User: This site is a strand-rich surface crowded with aromatic rings, but lysines, serines and exposed backbone sit among them. A binder has to cover the greasy part without leaving the polar groups unsatisfied. The target is an (S)-ureidoglycine aminohydrolase cupin domain-containing protein from flowering plants, and the binder is a 90-residue helical miniprotein.
Target sequence: MASAFAFASGTSPSFLPSNSLKPKHSPLRRPLAPINIRSESMATEKLGIKVETNPSESKLSQLGVRQWPKWGCPPSKFPWTYSSKETCYLLEGKVKVYPEGSNDFVEINAGDLVEFPKGMSCTWEVSVAVDKHYKFE
Starting binder: MSERIRLILYFLRLVRAIKRMVERNADAREVRRLLMILIREFEEYFPGGKSARHFSANLEKSYGNEAAMMKLLDLFEHELERMLEEERRQ

Backbone model:
Amino acid sequence: MASAFAFASGTSPSFLPSNSLKPKHSPLRRPLAPINIRSESMATEKLGIKVETNPSESKLSQLGVRQWPKWGCPPSKFPWTYSSKETCYLLEGKVKVYPEGSNDFVEINAGDLVEFPKGMSCTWEVSVAVDKHYKFE
Amino acid sequence: MSERIRLILYFLRLVRAIKRMVERNADAREVRRLLMILIREFEEYFPGGKSARHFSANLEKSYGNEAAMMKLLDLFEHELERMLEEERRQ
């Protein structure tokens, strides 16, 4: 089984699928709309890493994210090399990813859908325990 | 039961046994040795897979790092489960 830490479980989950849609920290329409307050989905690319913050639940469903295998780890620091593209969706966590050959990093957080490119070596510096769905090609 | 299914189940048992060793803080050198053997044997029976390259690329970096080792083992287990499902559909 995965580390007992990962399955001490209840670990994540105040996270709600429908949150991306409306309920809790949702917007107000103050005469309005902003659409949201729901954070709009925002996609950026830095150091070869693509990050989409708060993708819609319909996008997650379309991709099948919640059927992907899960993985997690406690706060820690470890190296990793992506032999193929990996896409992951963080349910919980706060991570600085430092690509090899760069003195800069990309931060990824709960609610992020992230793509790591094939061939990247990096170091993960985990400050809040990770719980994520992941898929590699 | 086909021979391929038997091999996949054999590797699943080995991966799961190694995961338990890591969880019980087994000597990292022994875990690494067993995983090297496992990956080599797996490649022999299922050559050219993306998974073996992924595991080989990360094995050395995972030495003495439980999180990296568990990530590697979880990925290996997931791939074996996918292969098993695929074989059983045929």
How does the starting binder approach the problem?

Reply: With two helices and the loop between them. Every structure and every effect on binding we discuss is computed, not measured. In the model, binder Asn58, Lys71 and Leu75 lie against target Trp80, while binder His54 covers target Phe136. Binder Asn65, in the loop, hydrogen-bonds to the backbone of target Lys77.

User: Take p.His54Thr + p.Asn65Asp first. His54 hydrogen-bonds to target Ser83 and rests on Phe136; Asn65 holds the Lys77 backbone and touches target Phe78. How does the variant stack up against the working design on binding?

Reply: Far behind it, by prediction, so the working design stays as it was. The variant has no reliable modelled interface, so its new contacts are unknown. Threonine is smaller than histidine and may cover less of Phe136, but the two substitutions can't be separated.

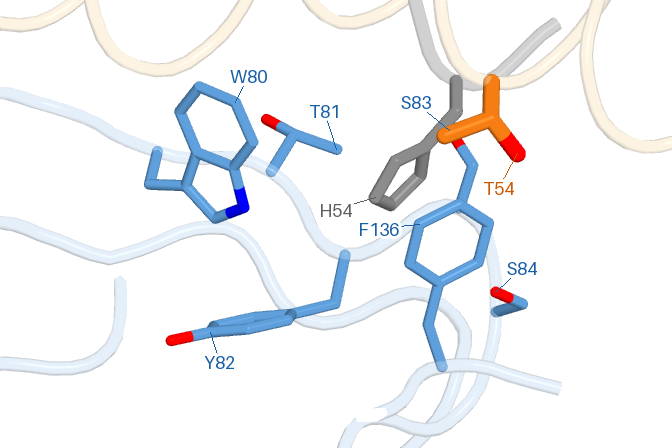
p.His54Thr on the earlier pose, with the old side chain gray, the new one orange, and target Trp80, Thr81, Tyr82, Ser83, Ser84 and Phe136 blue. Here and below, any dashes link polar atoms that lie close in one sampled model; a bond that most other predictions lack is treated as absent in the text.

User: Next is p.Lys50Gly + p.Glu66Arg. Lys50 makes only slight contact with target Glu137, and Glu66 has no lasting contact. What does the pair do to binding?

Reply: It is predicted to weaken it, and the working design is kept. Again the model gives no dependable picture of the new contacts. One possible reason is that glycine removes a positive charge close to the negative Glu137.

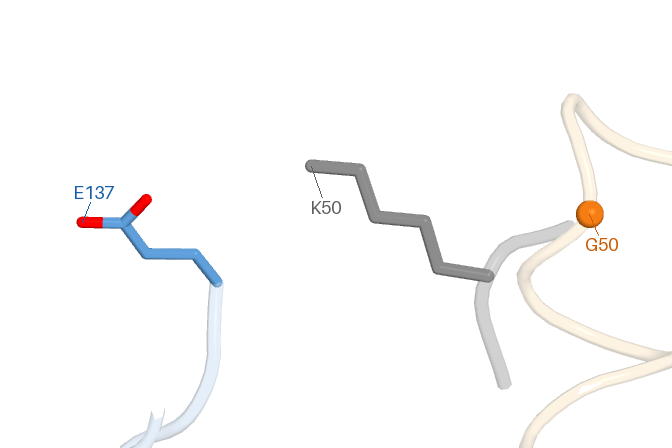
p.Lys50Gly on the earlier pose, beside target Glu137.

User: Now p.Ala68Arg + p.Lys71Tyr. Ala68 grazes target Phe78 and Pro79. Lys71 lies along target Trp71, Phe78 and Trp80, but near the like-charged Lys132. Would you expect this to loosen the binder's hold?

Reply: Yes, the predicted hold loosens, and the working design doesn't change. The new interface can't be modelled with confidence. Arginine is far bulkier than alanine and may crowd this spot, though the tyrosine could be responsible instead.

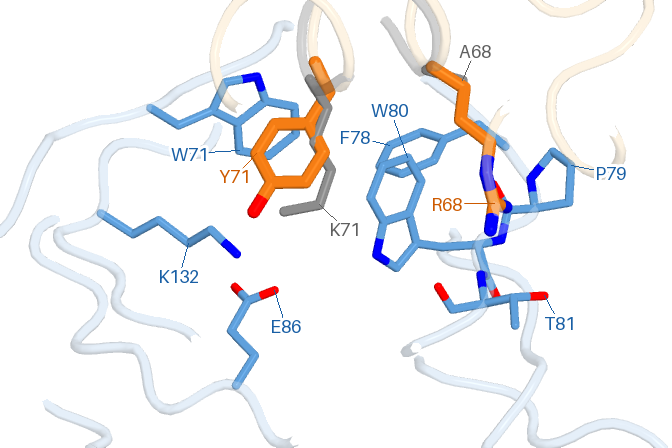
p.Lys71Tyr and p.Ala68Arg on the earlier pose, near target Trp71, Phe78, Pro79, Trp80, Thr81, Glu86 and Lys132.

User: This round combines p.Ser51Leu + p.His54Ile + p.Ala57Val, all in helix 3. Ser51 has no steady contact, His54 has its Ser83 hydrogen bond and its place on Phe136, and Ala57 lightly touches target Thr81 and Ser83. How does the variant compare with the working design?

Reply: It is predicted to be far ahead, and becomes the new working design. The pose shifts. Ile54 gives up the hydrogen bond but covers both Trp80 and Phe136, and Val57 now sits firmly on Thr81. Leu51 still has no steady contact. Greasier side chains probably suit these aromatic neighbours, but the three changes came together.

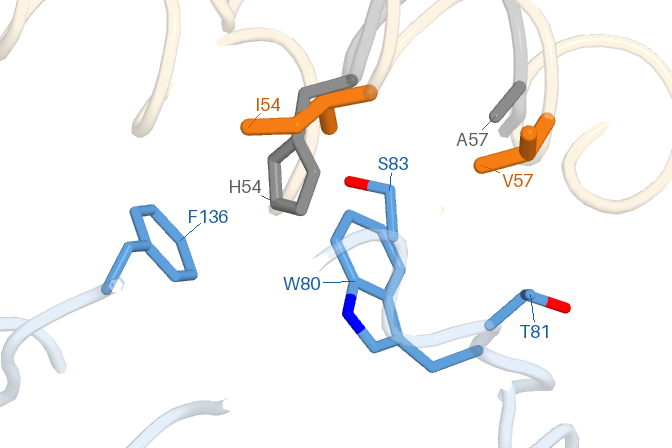
p.His54Ile and p.Ala57Val in the new pose, with the old binder overlaid, near target Trp80, Thr81, Ser83 and Phe136.

User: Building on that, consider p.Gly49Phe + p.Glu87Tyr. Neither original residue touches the target steadily. What happens to binding?

Reply: The prediction is weaker binding, so these changes are dropped. Neither new ring finds a steady contact. Elsewhere, Leu51 gains target Phe136 and Ala68 gains Phe78, while Lys71 loses Phe78. That mixed exchange doesn't explain the result.

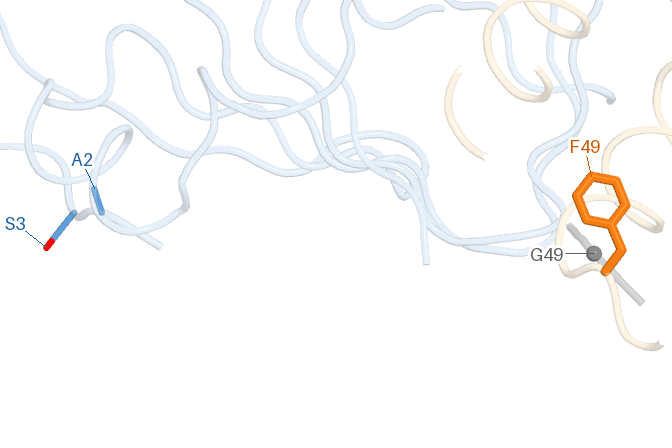
p.Gly49Phe, with target Ala2 and Ser3 drawn.

User: What about p.Asn58Leu + p.Ala67Gly? Asn58 rests on target Trp80 and hydrogen-bonds to the backbone of Thr81; Ala67 sits against target Phe78. Does the hold loosen?

Reply: Yes, by a large predicted margin, and the working design stands. No trustworthy new interface emerges. Leucine's side chain can't form the hydrogen bond that asparagine's does, a likely cost, although the glycine may contribute too.

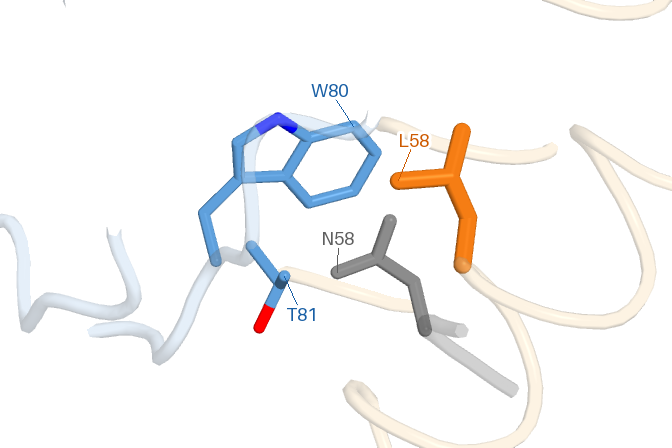
p.Asn58Leu on the earlier pose, near target Trp80 and Thr81.

User: The next round is p.Lys50Leu + p.Val57Tyr + p.Leu75Ile. Lys50 grazes target Phe136 and Glu137, Val57 covers Thr81, and Leu75 nestles among Trp80, Tyr134 and Phe136. How does it rank against the working design?

Reply: Far behind, on the predictions, so nothing is carried forward. The new contacts can't be modelled reliably. Tyrosine is much larger than valine and may not fit over Thr81, but any of the three could be to blame.

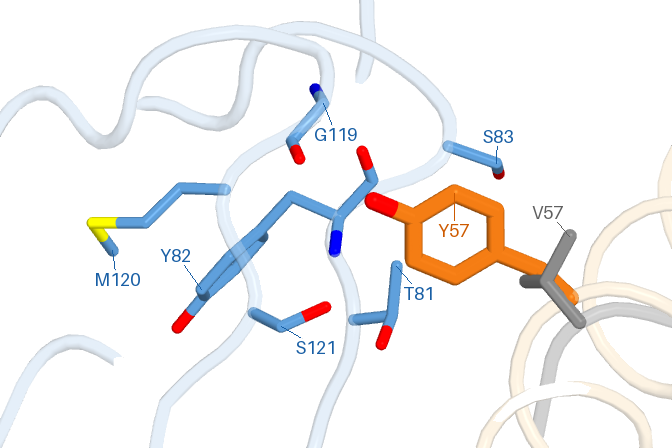
p.Val57Tyr on the earlier pose, near target Thr81, Tyr82, Ser83, Gly119, Met120 and Ser121.

User: Now p.Arg4Asn + p.Arg82Trp, where neither arginine has a steady target contact. What does this do to binding?

Reply: It is expected to weaken binding greatly, and the working design is retained. Trp82 does reach target Trp68 and Pro69, and Ala68 gains Pro79, but the pose shifts. Lys61 loses a hydrogen bond to target Thr81, and Asn65 loses both its Lys77 backbone bond and Phe78. The new aromatic contact probably doesn't repay those losses.

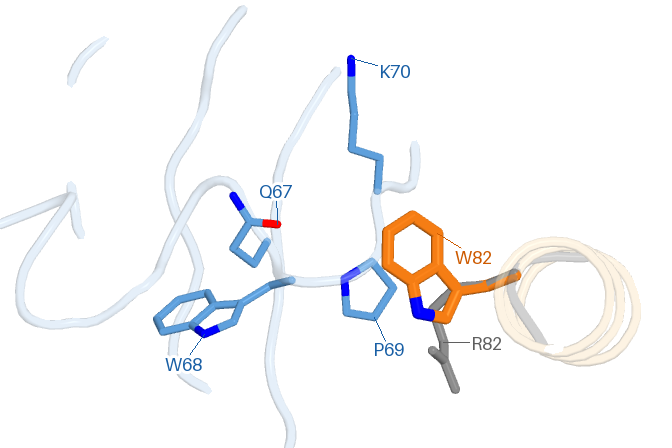
p.Arg82Trp in the new pose, with the old binder overlaid, near target Gln67, Trp68, Pro69 and Lys70.

User: Consider p.Lys50Ser + p.Ile54Glu + p.Arg82Met. Lys50 lightly touches target Phe136 and Glu137, Ile54 covers Trp80 and Phe136, and Arg82 is free of the target. Would this loosen the hold?

Reply: Yes, the modelled hold is looser, and the working design remains. The pose is different: Glu54 touches Trp80, Ser83 and Phe136 and hydrogen-bonds to target Ser83 and Ser84, Met82 lands on Lys70 and Trp71, and Ser50 only grazes Phe136. More contacts don't help here, perhaps because a charged group sits poorly against aromatic rings.

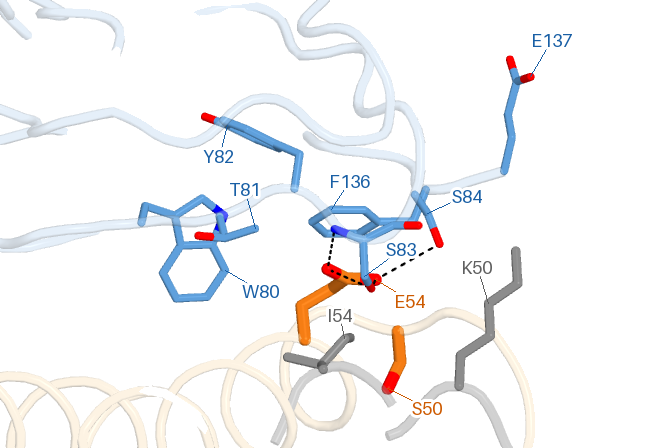
p.Ile54Glu and p.Lys50Ser, near target Trp80, Thr81, Tyr82, Ser83, Ser84, Phe136 and Glu137.

User: Next, p.Asp74Ile + p.Glu79Ile + p.Arg82Val. Asp74 hydrogen-bonds to target Trp71 and lies against it; the other two have no steady contact. How does this variant fare beside the working design?

Reply: It falls far behind in the predictions and is set aside. The pose shifts, Ile74 only skims Trp71, and positions 79 and 82 still touch nothing steadily. Isoleucine's side chain can't replace aspartate's hydrogen bond, which may be part of the cost.

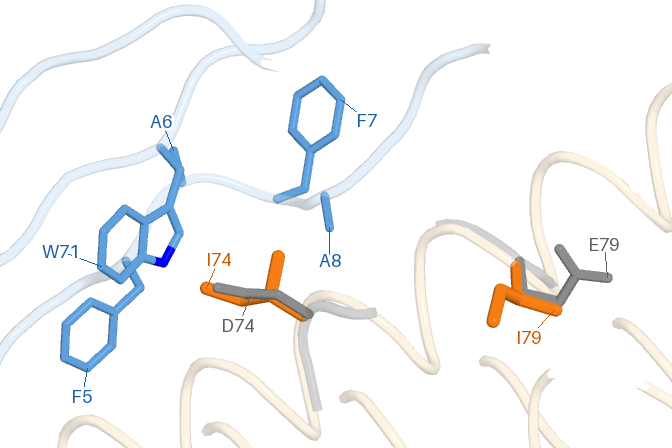
p.Asp74Ile and p.Glu79Ile in the new pose, with the old binder overlaid, near target Phe5, Ala6, Phe7, Ala8 and Trp71.

User: Now p.Lys61Leu + p.Gln90Asp. Lys61 lies on target Pro79 and hydrogen-bonds to Thr81 and Ser121; Gln90 has no steady contact. What is the effect on binding?

Reply: Much weaker binding is predicted, so the working design is unchanged. In a shifted pose, Leu61 keeps Pro79 but has neither hydrogen bond, while Asp90 remains without contact. The lost polar contacts are the likeliest reason.

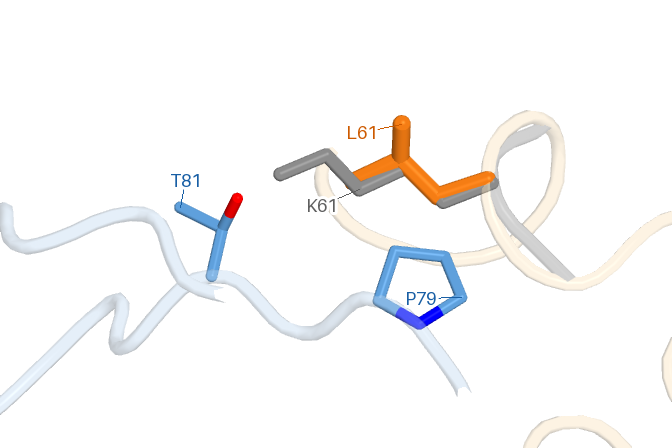
p.Lys61Leu in the new pose, with the old binder overlaid, near target Pro79 and Thr81.

User: And p.Lys61Ile + p.Glu79Tyr? Lys61 has the same three partners, and Glu79 none. Does the binder lose its grip?

Reply: Yes, heavily, according to the prediction, and the working design holds its place. There is no dependable model of the new contacts. Isoleucine, like leucine, has no polar group to offer Thr81 or Ser121, though Tyr79 may also matter.

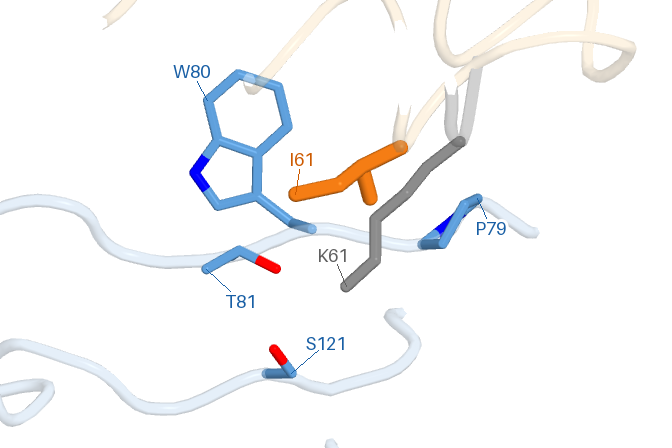
p.Lys61Ile on the earlier pose, near target Pro79, Trp80, Thr81 and Ser121.

User: Try p.Val57Ser + p.Lys61Tyr + p.Asp74Ala. Val57 covers target Thr81, Lys61 has Pro79 and its two hydrogen bonds, and Asp74 holds Trp71. Where does this stand against the working design?

Reply: Far behind it, as predicted, so it goes no further. The pose is different. Tyr61 lies on target Phe78 and Trp80, but Ser57 merely grazes Thr81 and Ala74 barely meets Tyr134 and Phe136. Tyr61's aromatic contacts probably can't offset the hydrogen bonds lost at 61 and 74.

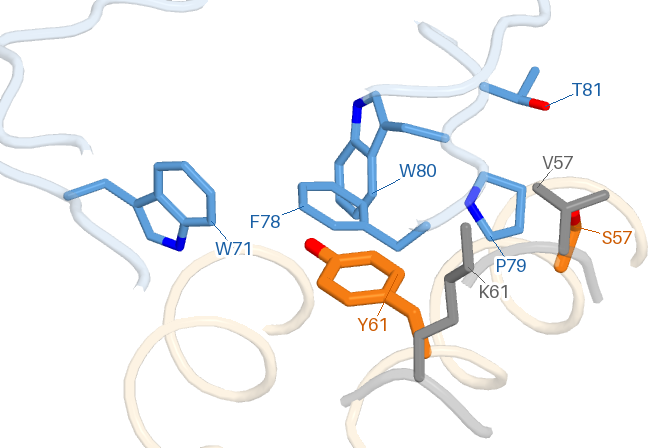
p.Lys61Tyr and p.Val57Ser in the new pose, with the old binder overlaid, near target Trp71, Phe78, Pro79, Trp80 and Thr81.

User: What does p.Glu79Leu + p.Arg82Leu + p.Met83Gln do to binding? None of the three original residues has a steady target contact.

Reply: It weakens it greatly in the prediction, and the working design stays. Leu79 and Leu82 just brush target Tyr134, and Gln83 touches nothing steadily. As the pose shifts, Lys50 gains Glu137, Ala68 gains Pro79 and Leu75 gains Trp71. Yet Lys61 loses its Thr81 hydrogen bond, and Asn65 loses Lys77 and Phe78. Those lost anchors may outweigh the gains.

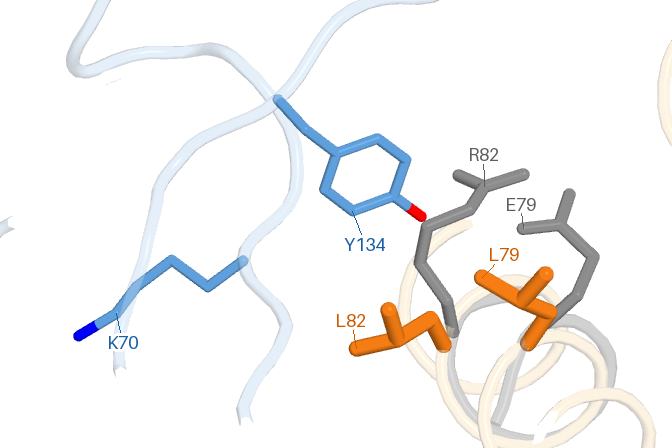
p.Arg82Leu and p.Glu79Leu in the new pose, with the old binder overlaid, near target Lys70 and Tyr134.

User: Next is p.Arg53His + p.His78Asn. Arg53 rests on target Ser83, and His78 lightly touches Lys70 and Tyr134. Should we expect a looser hold?

Reply: No, a much tighter one is predicted, and this becomes the new working design. His53 keeps the Ser83 contact. Asn78 hydrogen-bonds to the backbone of target Lys70 and to Tyr134, which plausibly accounts for much of the gain, though the pair wasn't split.

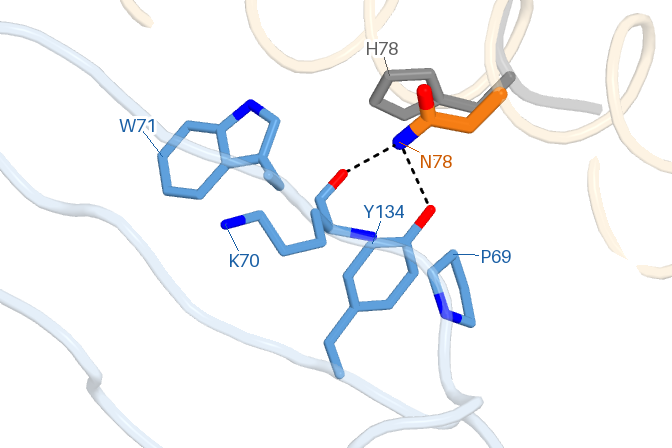
p.His78Asn, near target Pro69, Lys70, Trp71 and Tyr134.

User: From there, p.Lys61Glu + p.Ala68Lys. Lys61 lies on target Pro79 and hydrogen-bonds to Thr81; Ala68 skims Phe78, Pro79 and Trp80. How does it compare with the working design?

Reply: Behind it, on the computed result, so the substitutions are not kept. Lys68 settles on Pro79 and Trp80, but Glu61 has no steady contact at all. Losing position 61 as an anchor probably costs more than Lys68 brings.

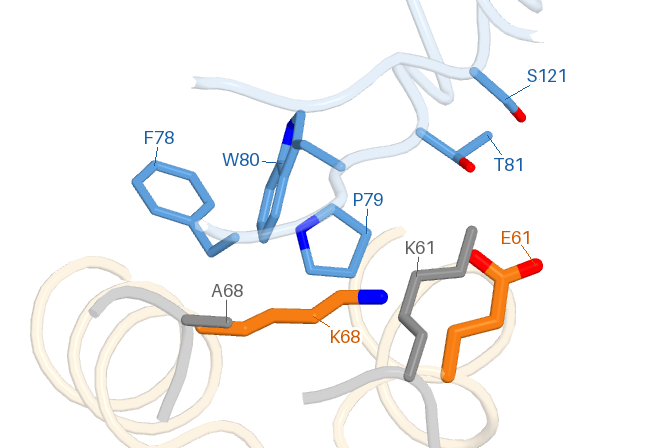
p.Ala68Lys and p.Lys61Glu, near target Phe78, Pro79, Trp80, Thr81 and Ser121.

User: And p.Glu43Lys + p.Glu44Arg + p.Met69Leu, where no original residue has a steady contact? What happens to binding?

Reply: It is predicted to weaken, and the working design is left alone. None of the new side chains gains a steady contact either, so the contacts don't explain the drop.

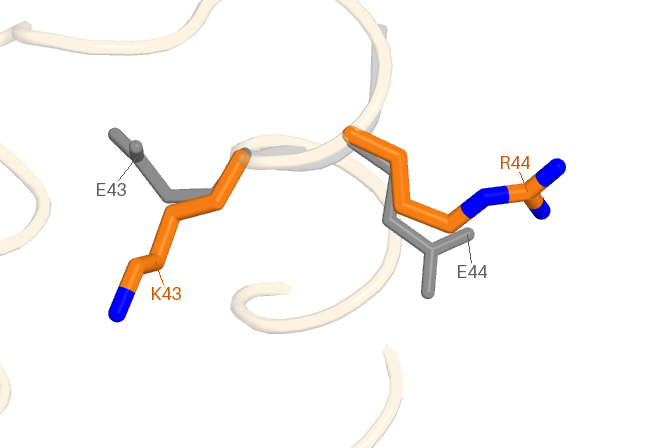
p.Glu43Lys and p.Glu44Arg, with no target residue close enough to draw.

User: Which design is the overall best, then?

Reply: The one that gained p.Arg53His + p.His78Asn on top of p.Ser51Leu + p.His54Ile + p.Ala57Val. It is predicted to bind far better than the start.
Final binder: MSERIRLILYFLRLVRAIKRMVERNADAREVRRLLMILIREFEEYFPGGKLAHIFSVNLEKSYGNEAAMMKLLDLFENELERMLEEERRQ

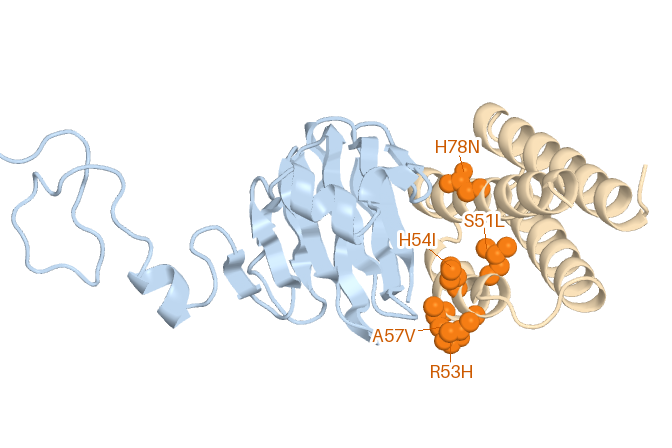
The whole final complex, with the target pale blue, the binder pale orange, and the side chains that differ from the start shown as orange spheres.

User: What does this target want from a binder?

Reply: The predictions favor greasy side chains over the aromatic patch, framed by well-placed polar ones. At binder position 54, isoleucine suits target Trp80 and Phe136; the threonine and glutamate variants both fell short. Valine at 57 fits Thr81, where the tyrosine and serine variants did worse, and Leu75 fills the space among Trp80, Tyr134 and Phe136.

The polar anchors matter as much. Lys61 is the most thoroughly tested: leucine, isoleucine, tyrosine and glutamate all came with predicted losses, so a long side chain that can both lie on Pro79 and hydrogen-bond looks best. Keep Asn58 for the Thr81 backbone, Asn65 for the Lys77 backbone, Asp74 for Trp71, and Asn78 for Lys70 and Tyr134. Lys50, near Glu137, is also best left alone, as glycine, leucine and serine variants all lost ground.

Avoid long, charged side chains at 68, where alanine is favored over arginine or lysine. Be wary of adding greasy bulk at 79 and 82: every such variant did worse, and in two the shifted pose cost Lys61 and Asn65 their hydrogen bonds. Nearly all of this carries one doubt: every round changed at least two residues, so these are well-supported guesses about single positions, not isolated effects.